Biochemist: The target is a bacterial DUF2283 domain-containing protein: MHSHDPKLIDSTRLACFSAVGDGMHVELAAEADGEVLVSFREDEALGLQVVLHGRSQDVVLSLADLKRAISLAESEVHRESFYD

The starting design is a 94-residue minibinder: GMARIVFDFEIPAEDFDEFFRLLRERYKDMLRRAKSEEAKRELKKAMKRRRYDIHLGRSGIISIIIRFEAPERFEGELAEIVGEVIREILEELQ

How does it sit?

Structural biologist: Its second strand pairs with the target's strand at Thr12, Leu14 and Cys16, while its first two helices meet the target's helical stretch from Arg68 to Tyr83. These structures and binding effects are model predictions, so experiments could disagree. Each design modifies the current lead, initially this one, and only a superior design passes on its substitutions.

Biochemist: What about Phe16Leu with Lys28Phe, in the binder's first helix?

Structural biologist: Phe16 rests against target Leu14, Arg68 and Leu72, and Lys28 against target Phe82. Predicted affinity is lower. Phe28 keeps its partner, but Leu16 reaches only target Arg68, perhaps being too small to cover the two leucines.

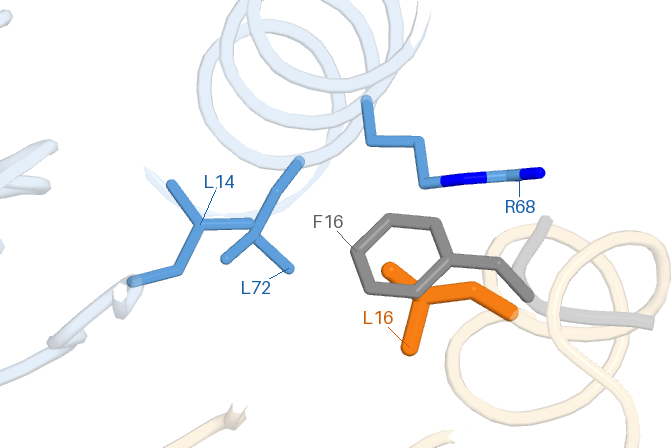
Phe16Leu beside target Leu14, Arg68 and Leu72, with the old side chain gray, the new one orange and target residues blue. Dashes in these pictures mark polar contacts in a single prediction; the text counts only contacts that most of the models share.

Biochemist: And Leu56Pro with Glu88Lys?

Structural biologist: Leu56, in the second strand, makes a backbone hydrogen bond to target Thr12 and touches target Leu14, Asp65 and Arg68. Glu88, in the third helix, has no lasting target contact. Predicted affinity is about unchanged. Pro56 trades all those contacts for target Glu31, and Lys88 stays clear, so leucine seems dispensable here.

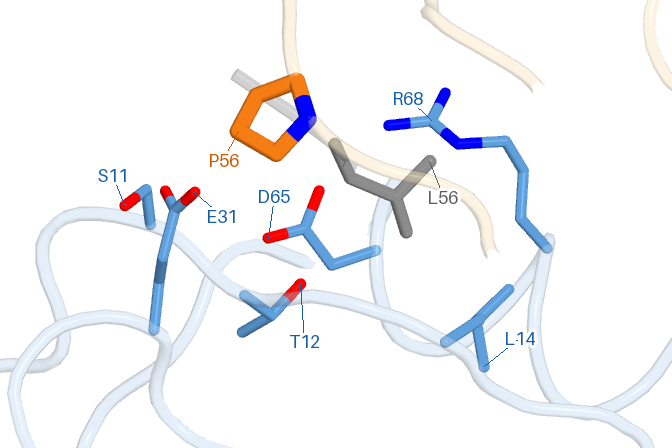
Leu56Pro near target Thr12, Leu14, Glu31, Asp65 and Arg68.

Biochemist: Suppose we take Arg49Gly and Leu56Arg?

Structural biologist: Arg49, in the second helix, has no consistent partner, and Leu56 has the contacts just described. This design is superior by the score and becomes the current lead. Arg56 forms a salt bridge with target Asp65 and a hydrogen bond to the target's Asp10 backbone, plausibly outweighing repulsion from target Arg68. Gly49 adds no contact but may still contribute.

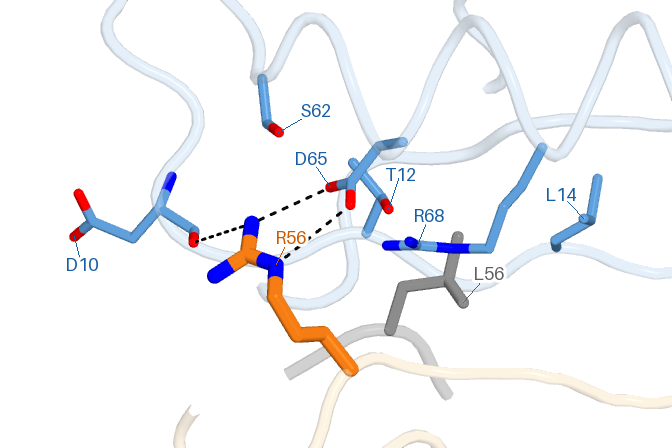
Leu56Arg among target Asp10, Asp65 and Arg68.

Biochemist: How do Arg51Gln and Arg56Trp fare?

Structural biologist: Arg51, in the second strand, lies against target Phe17, and Arg56 holds target Asp10 and Asp65. Predicted affinity is much lower. Gln51 retains its contact. Trp56 touches target Leu14 and Arg68 and hydrogen-bonds to Asp65, but its bulk may be a poor exchange for the salt bridge and Asp10 bond.

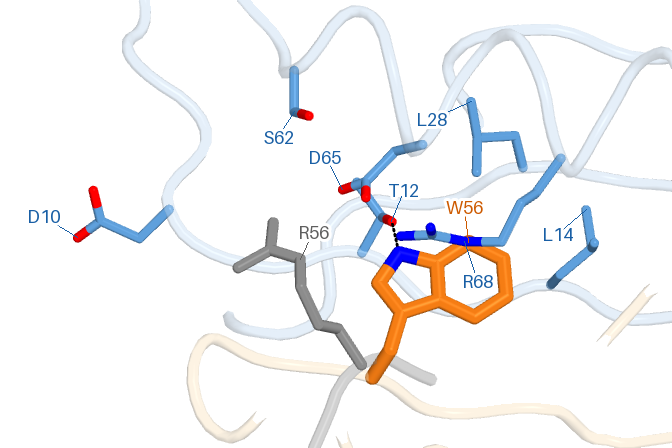
Arg56Trp with target Asp10, Leu14, Asp65 and Arg68.

Biochemist: What of Met47Asp and Tyr52Ile?

Structural biologist: Met47, in the second helix, touches target Tyr83. Tyr52 pairs its backbone with target Cys16 and leans on that residue and target Glu76. By the score, the result is far inferior. Asp47 bonds to target Arg79 and Tyr83, while Ile52 keeps only the backbone pairing. The polar gains apparently cannot replace the lost packing.

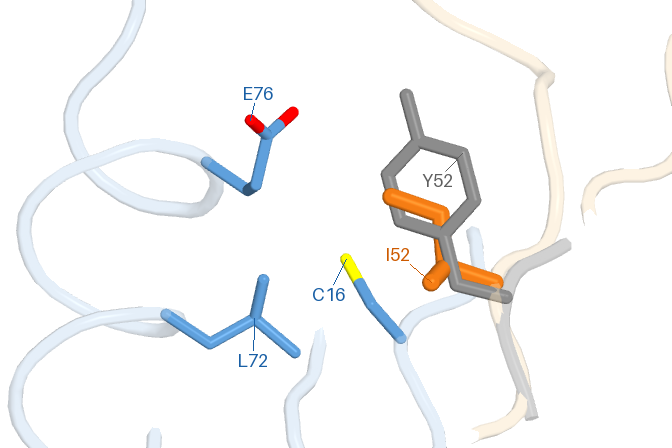
Tyr52Ile beside target Cys16, Leu72 and Glu76.

Biochemist: And Phe20Val with Arg56Glu?

Structural biologist: Phe20, in the first helix, covers target Leu72, and Arg56 pairs with target Asp65. The pair gives much lower predicted affinity. Val20 hardly reaches its partner, and Glu56 bridges to target Arg68 but faces Asp65's negative charge. Either could be responsible.

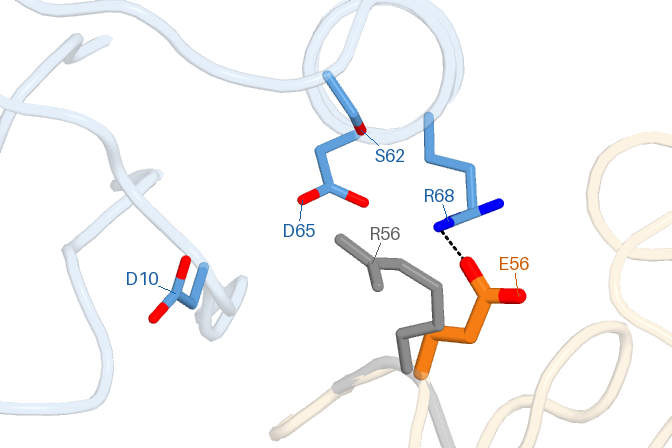
Arg56Glu near target Asp10, Asp65 and Arg68.

Biochemist: What happens with Arg50Gln and His55Tyr?

Structural biologist: Arg50, in the loop before the second strand, touches target Met24 and Tyr83 and forms a salt bridge with target Glu76. His55, on that strand, meets target Arg13. Predicted affinity is higher, making this the current lead. Tyr55 spans target Arg13 and Glu31, binder Gln50 and Lys48 make backbone hydrogen bonds to target Arg79, and binder Asp53 gains a salt bridge with Arg13. The loop and strand seem better seated, though neither substitution can be credited alone.

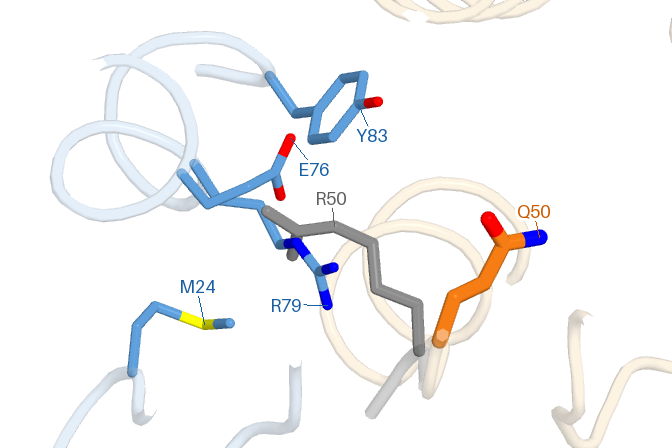
Arg50Gln with target Met24, Glu76, Arg79 and Tyr83.

Biochemist: Then Phe16Trp and Gln50Pro?

Structural biologist: Phe16 now contacts target Arg68 and Leu72, and Gln50 bonds to target Arg79. This design is far inferior by the score. Its placement is too uncertain to read contacts from. Tryptophan might crowd the site, or proline might distort the loop.

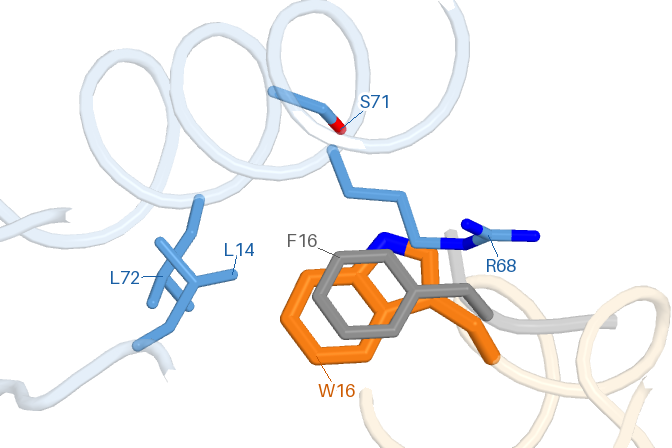
Phe16Trp near target Leu14, Arg68, Ser71 and Leu72.

Biochemist: And leucine at both, Phe16Leu and Gln50Leu?

Structural biologist: The same contacts with target Arg68, Leu72 and Arg79 are at stake. Predicted affinity is far lower. Again no reliable binding arrangement emerges, so contacts cannot explain it, although Leu16 also appeared in an earlier inferior design.

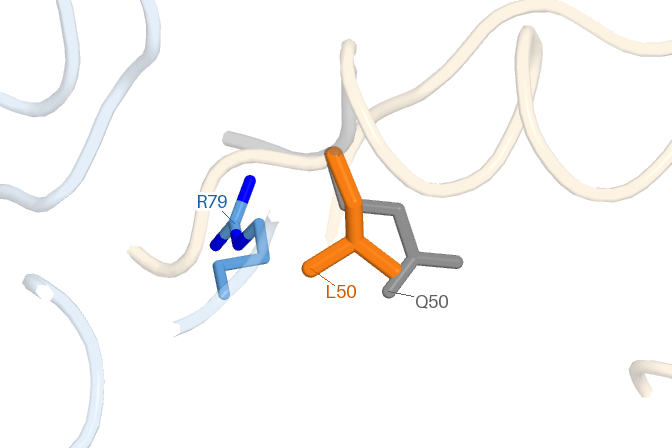
Gln50Leu by target Arg79, with the variant superposed on the earlier design's pose.

Biochemist: What about Gly49Arg with Asp53Glu?

Structural biologist: Gly49 only grazes target Arg79, while Asp53 pairs with target Arg13. The design is inferior by the score. Arg49 gains nothing and Glu53 loses the salt bridge, suggesting that side-chain length matters as well as charge, though the returning arginine may also cost something.

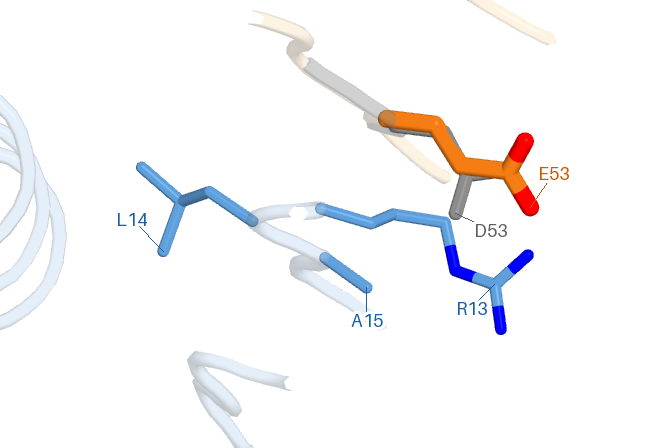
Asp53Glu beside target Arg13, Leu14 and Ala15.

Biochemist: How about Lys48Phe and Tyr55Phe?

Structural biologist: Besides its backbone bond, Lys48 in the second helix touches target Glu80 and Tyr83 and forms a salt bridge with target Asp84. Tyr55 lies across target Arg13 and Glu31. Predicted affinity comes out lower. Phe55 preserves both contacts. Phe48 meets target Ser18, Arg79 and Glu80 but gives up Tyr83 and Asp84, the likelier cost.

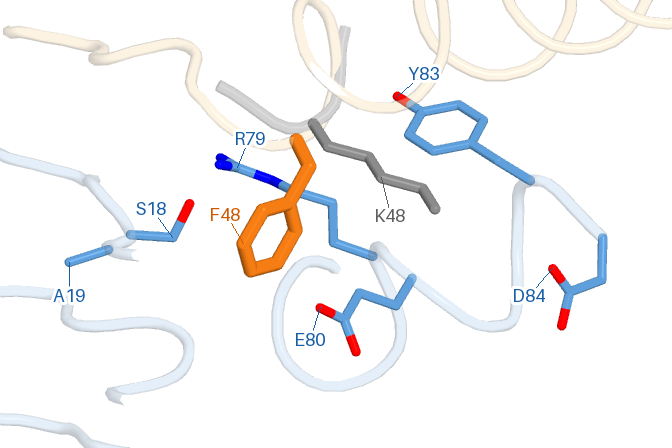
Lys48Phe among target Ser18, Arg79, Glu80, Tyr83 and Asp84.

Biochemist: And Glu25Ile with Lys48Asp?

Structural biologist: Glu25, in the first helix, has no regular partner, whereas Lys48 engages target Arg79, Glu80, Tyr83 and Asp84. The score ranks this far inferior. Ile25 stays off the target and Asp48 keeps only Tyr83, which binder Tyr27 and Met47 both release. A negative charge probably suits this acidic patch poorly.

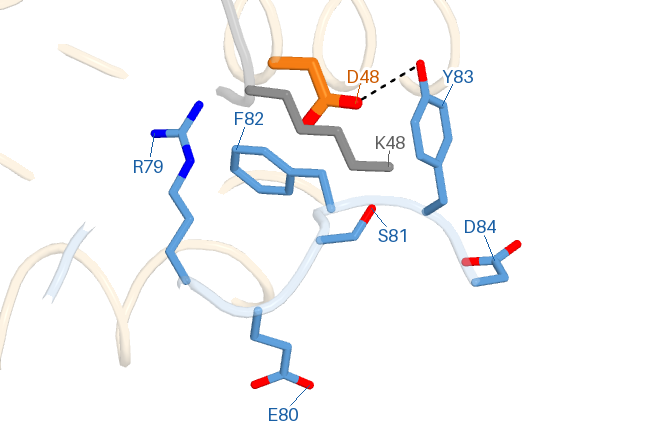
Lys48Asp near target Arg79, Glu80, Tyr83 and Asp84.

Biochemist: What do Gln50Arg and Arg51Gly do?

Structural biologist: Gln50 bonds to target Arg79, and Arg51 touches target Phe17 while sitting near the positive target Arg13. Together they give lower predicted affinity. Arg50 regains target Glu76 and Tyr83, but both backbone bonds to Arg79 vanish and Gly51 leaves Phe17 uncovered. Those losses may outweigh any relief from repulsion.

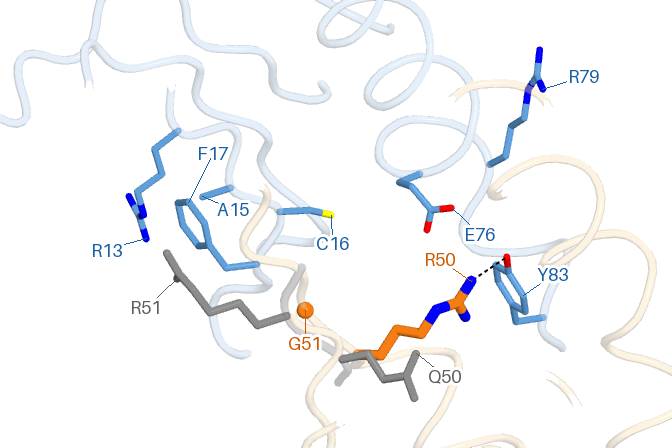
Gln50Arg and Arg51Gly with target Arg13, Phe17, Glu76, Arg79 and Tyr83.

Biochemist: And Lys28Glu with Gln50Asn?

Structural biologist: Lys28 rests on target Phe82, and Gln50 holds target Arg79. Predicted affinity is much lower. Both contacts disappear, as does binder Tyr27's with target Tyr83. Although Gln50 bonds through its backbone, its side chain may help position the loop.

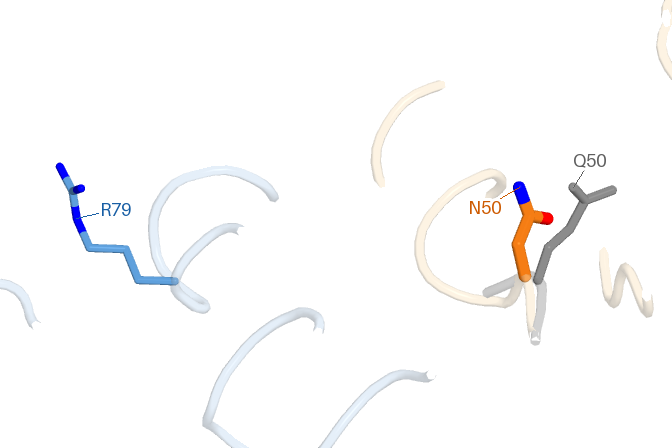
Gln50Asn beside target Arg79.

Biochemist: What about Phe16Glu and Tyr52Asn?

Structural biologist: The two rings cover target Arg68 and Leu72, and target Cys16 and Glu76, respectively. By the score, this design is greatly inferior. Glu16 forms a salt bridge with target Arg68, and Asn52 keeps the strand pairing and bonds to target Arg79. Polar links again seem poor replacements for aromatic packing.

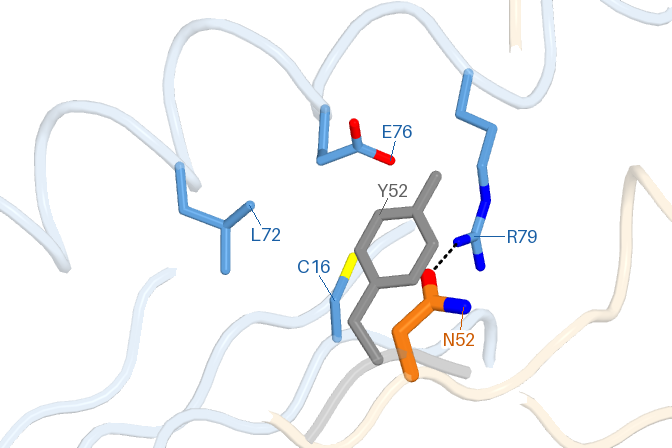
Tyr52Asn near target Cys16, Glu76 and Arg79.

Biochemist: How do Lys48Leu and Arg51Ile compare?

Structural biologist: Lys48 reaches from target Arg79 to Asp84, and Arg51 lies on target Phe17. Predicted affinity is far lower. Most contacts survive, but Leu48 cannot form the salt bridge with target Asp84. That may contribute, yet the contacts do not explain so large a drop.

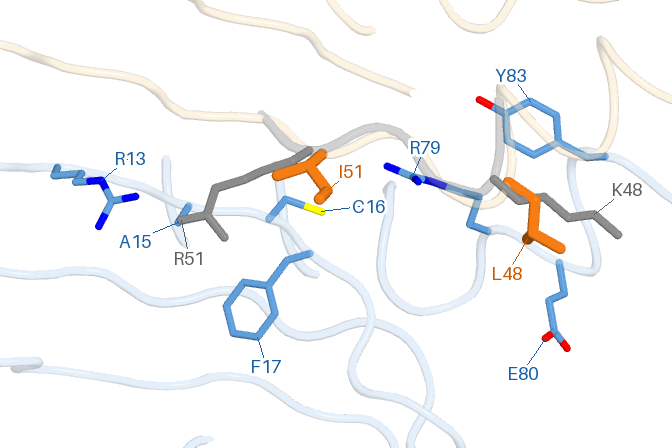
Lys48Leu and Arg51Ile with target Phe17, Arg79, Glu80 and Tyr83.

Biochemist: And Arg24Pro with Tyr52Lys?

Structural biologist: Arg24, in the first helix, bonds to target Ser75 and Glu76 and touches target Phe82. Tyr52 meets target Cys16 and Glu76. The outcome is far inferior by the score. Lys52 bridges to target Glu76, but Pro24 touches only target Arg79, and the backbone bonds to Arg79 and binder Asp53's salt bridge are gone. Proline may disturb the helix, compounding the loss of the ring.

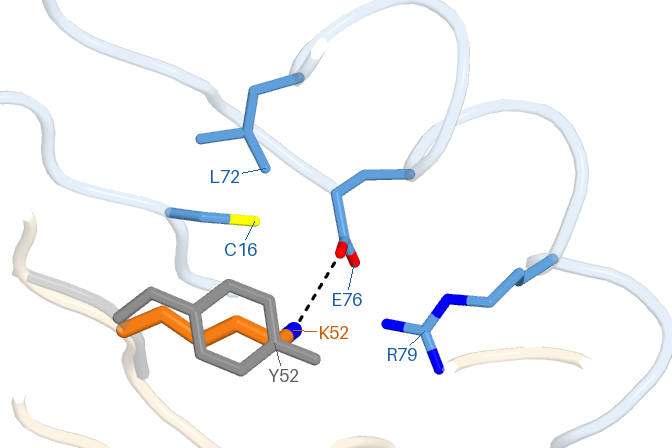
Tyr52Lys beside target Cys16, Glu76 and Arg79.

Biochemist: What of Asp53Asn and Tyr55Gln?

Structural biologist: Both original residues engage target Arg13, and Tyr55 also touches target Glu31. This design has lower predicted affinity. Gln55 still meets Arg13 and hydrogen-bonds to Glu31, but neutral Asn53 loses the salt bridge, a plausible cause alongside the missing ring.

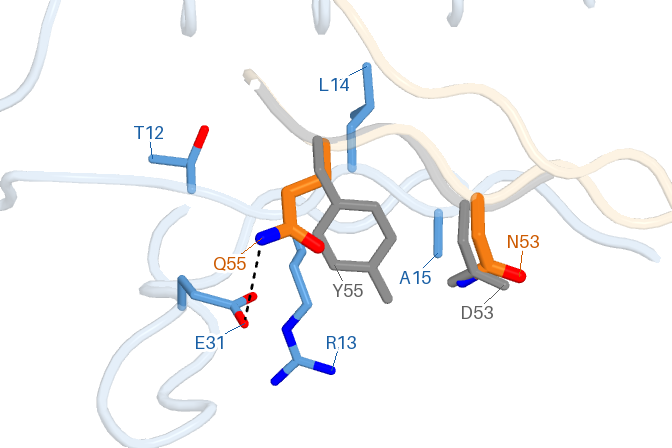
Tyr55Gln and Asp53Asn near target Arg13, Leu14, Ala15 and Glu31.

Biochemist: Which design is best overall?

Structural biologist: The current lead, carrying Arg49Gly, Arg50Gln, His55Tyr and Leu56Arg, is superior to the start by the score and has a confidently predicted interface.

Its sequence is: GMARIVFDFEIPAEDFDEFFRLLRERYKDMLRRAKSEEAKRELKKAMKGQRYDIYRGRSGIISIIIRFEAPERFEGELAEIVGEVIREILEELQ

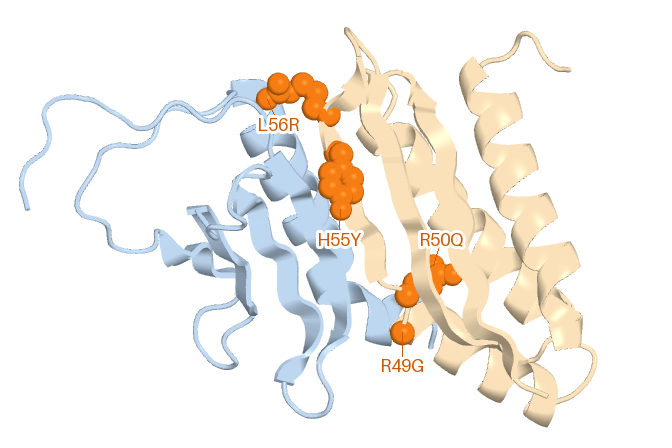
The final complex, with the target pale blue, the binder pale orange and side chains differing from the start as orange spheres.

Biochemist: So what does this target want?

Structural biologist: Because the substitutions come in pairs, individual preferences are inferences. The predictions favor a binder strand paired through Tyr52 and Ile54 with target Cys16 and Leu14, and aromatic rings at binder positions 16, 20 and 52 against the target's helix, especially phenylalanine over Leu72. Binder Tyr27, Lys28, Leu31 and Met47 cover target Phe82 and Tyr83.

Around that packing, they favor matched charges: binder Arg24, Lys48 and Arg56 opposite target Glu76, Asp84 and Asp65, and binder Asp53 opposite target Arg13. The binder's Gly49 and Gln50 appear to suit the turn beside target Arg79, Arg51 covers target Phe17, and Tyr55 spans target Arg13 and Glu31.

They disfavor acidic residues at binder positions 48 and 56, tryptophan at 16 or 56, proline at 24 or 50, and giving up aromatic packing merely to gain a hydrogen bond or salt bridge.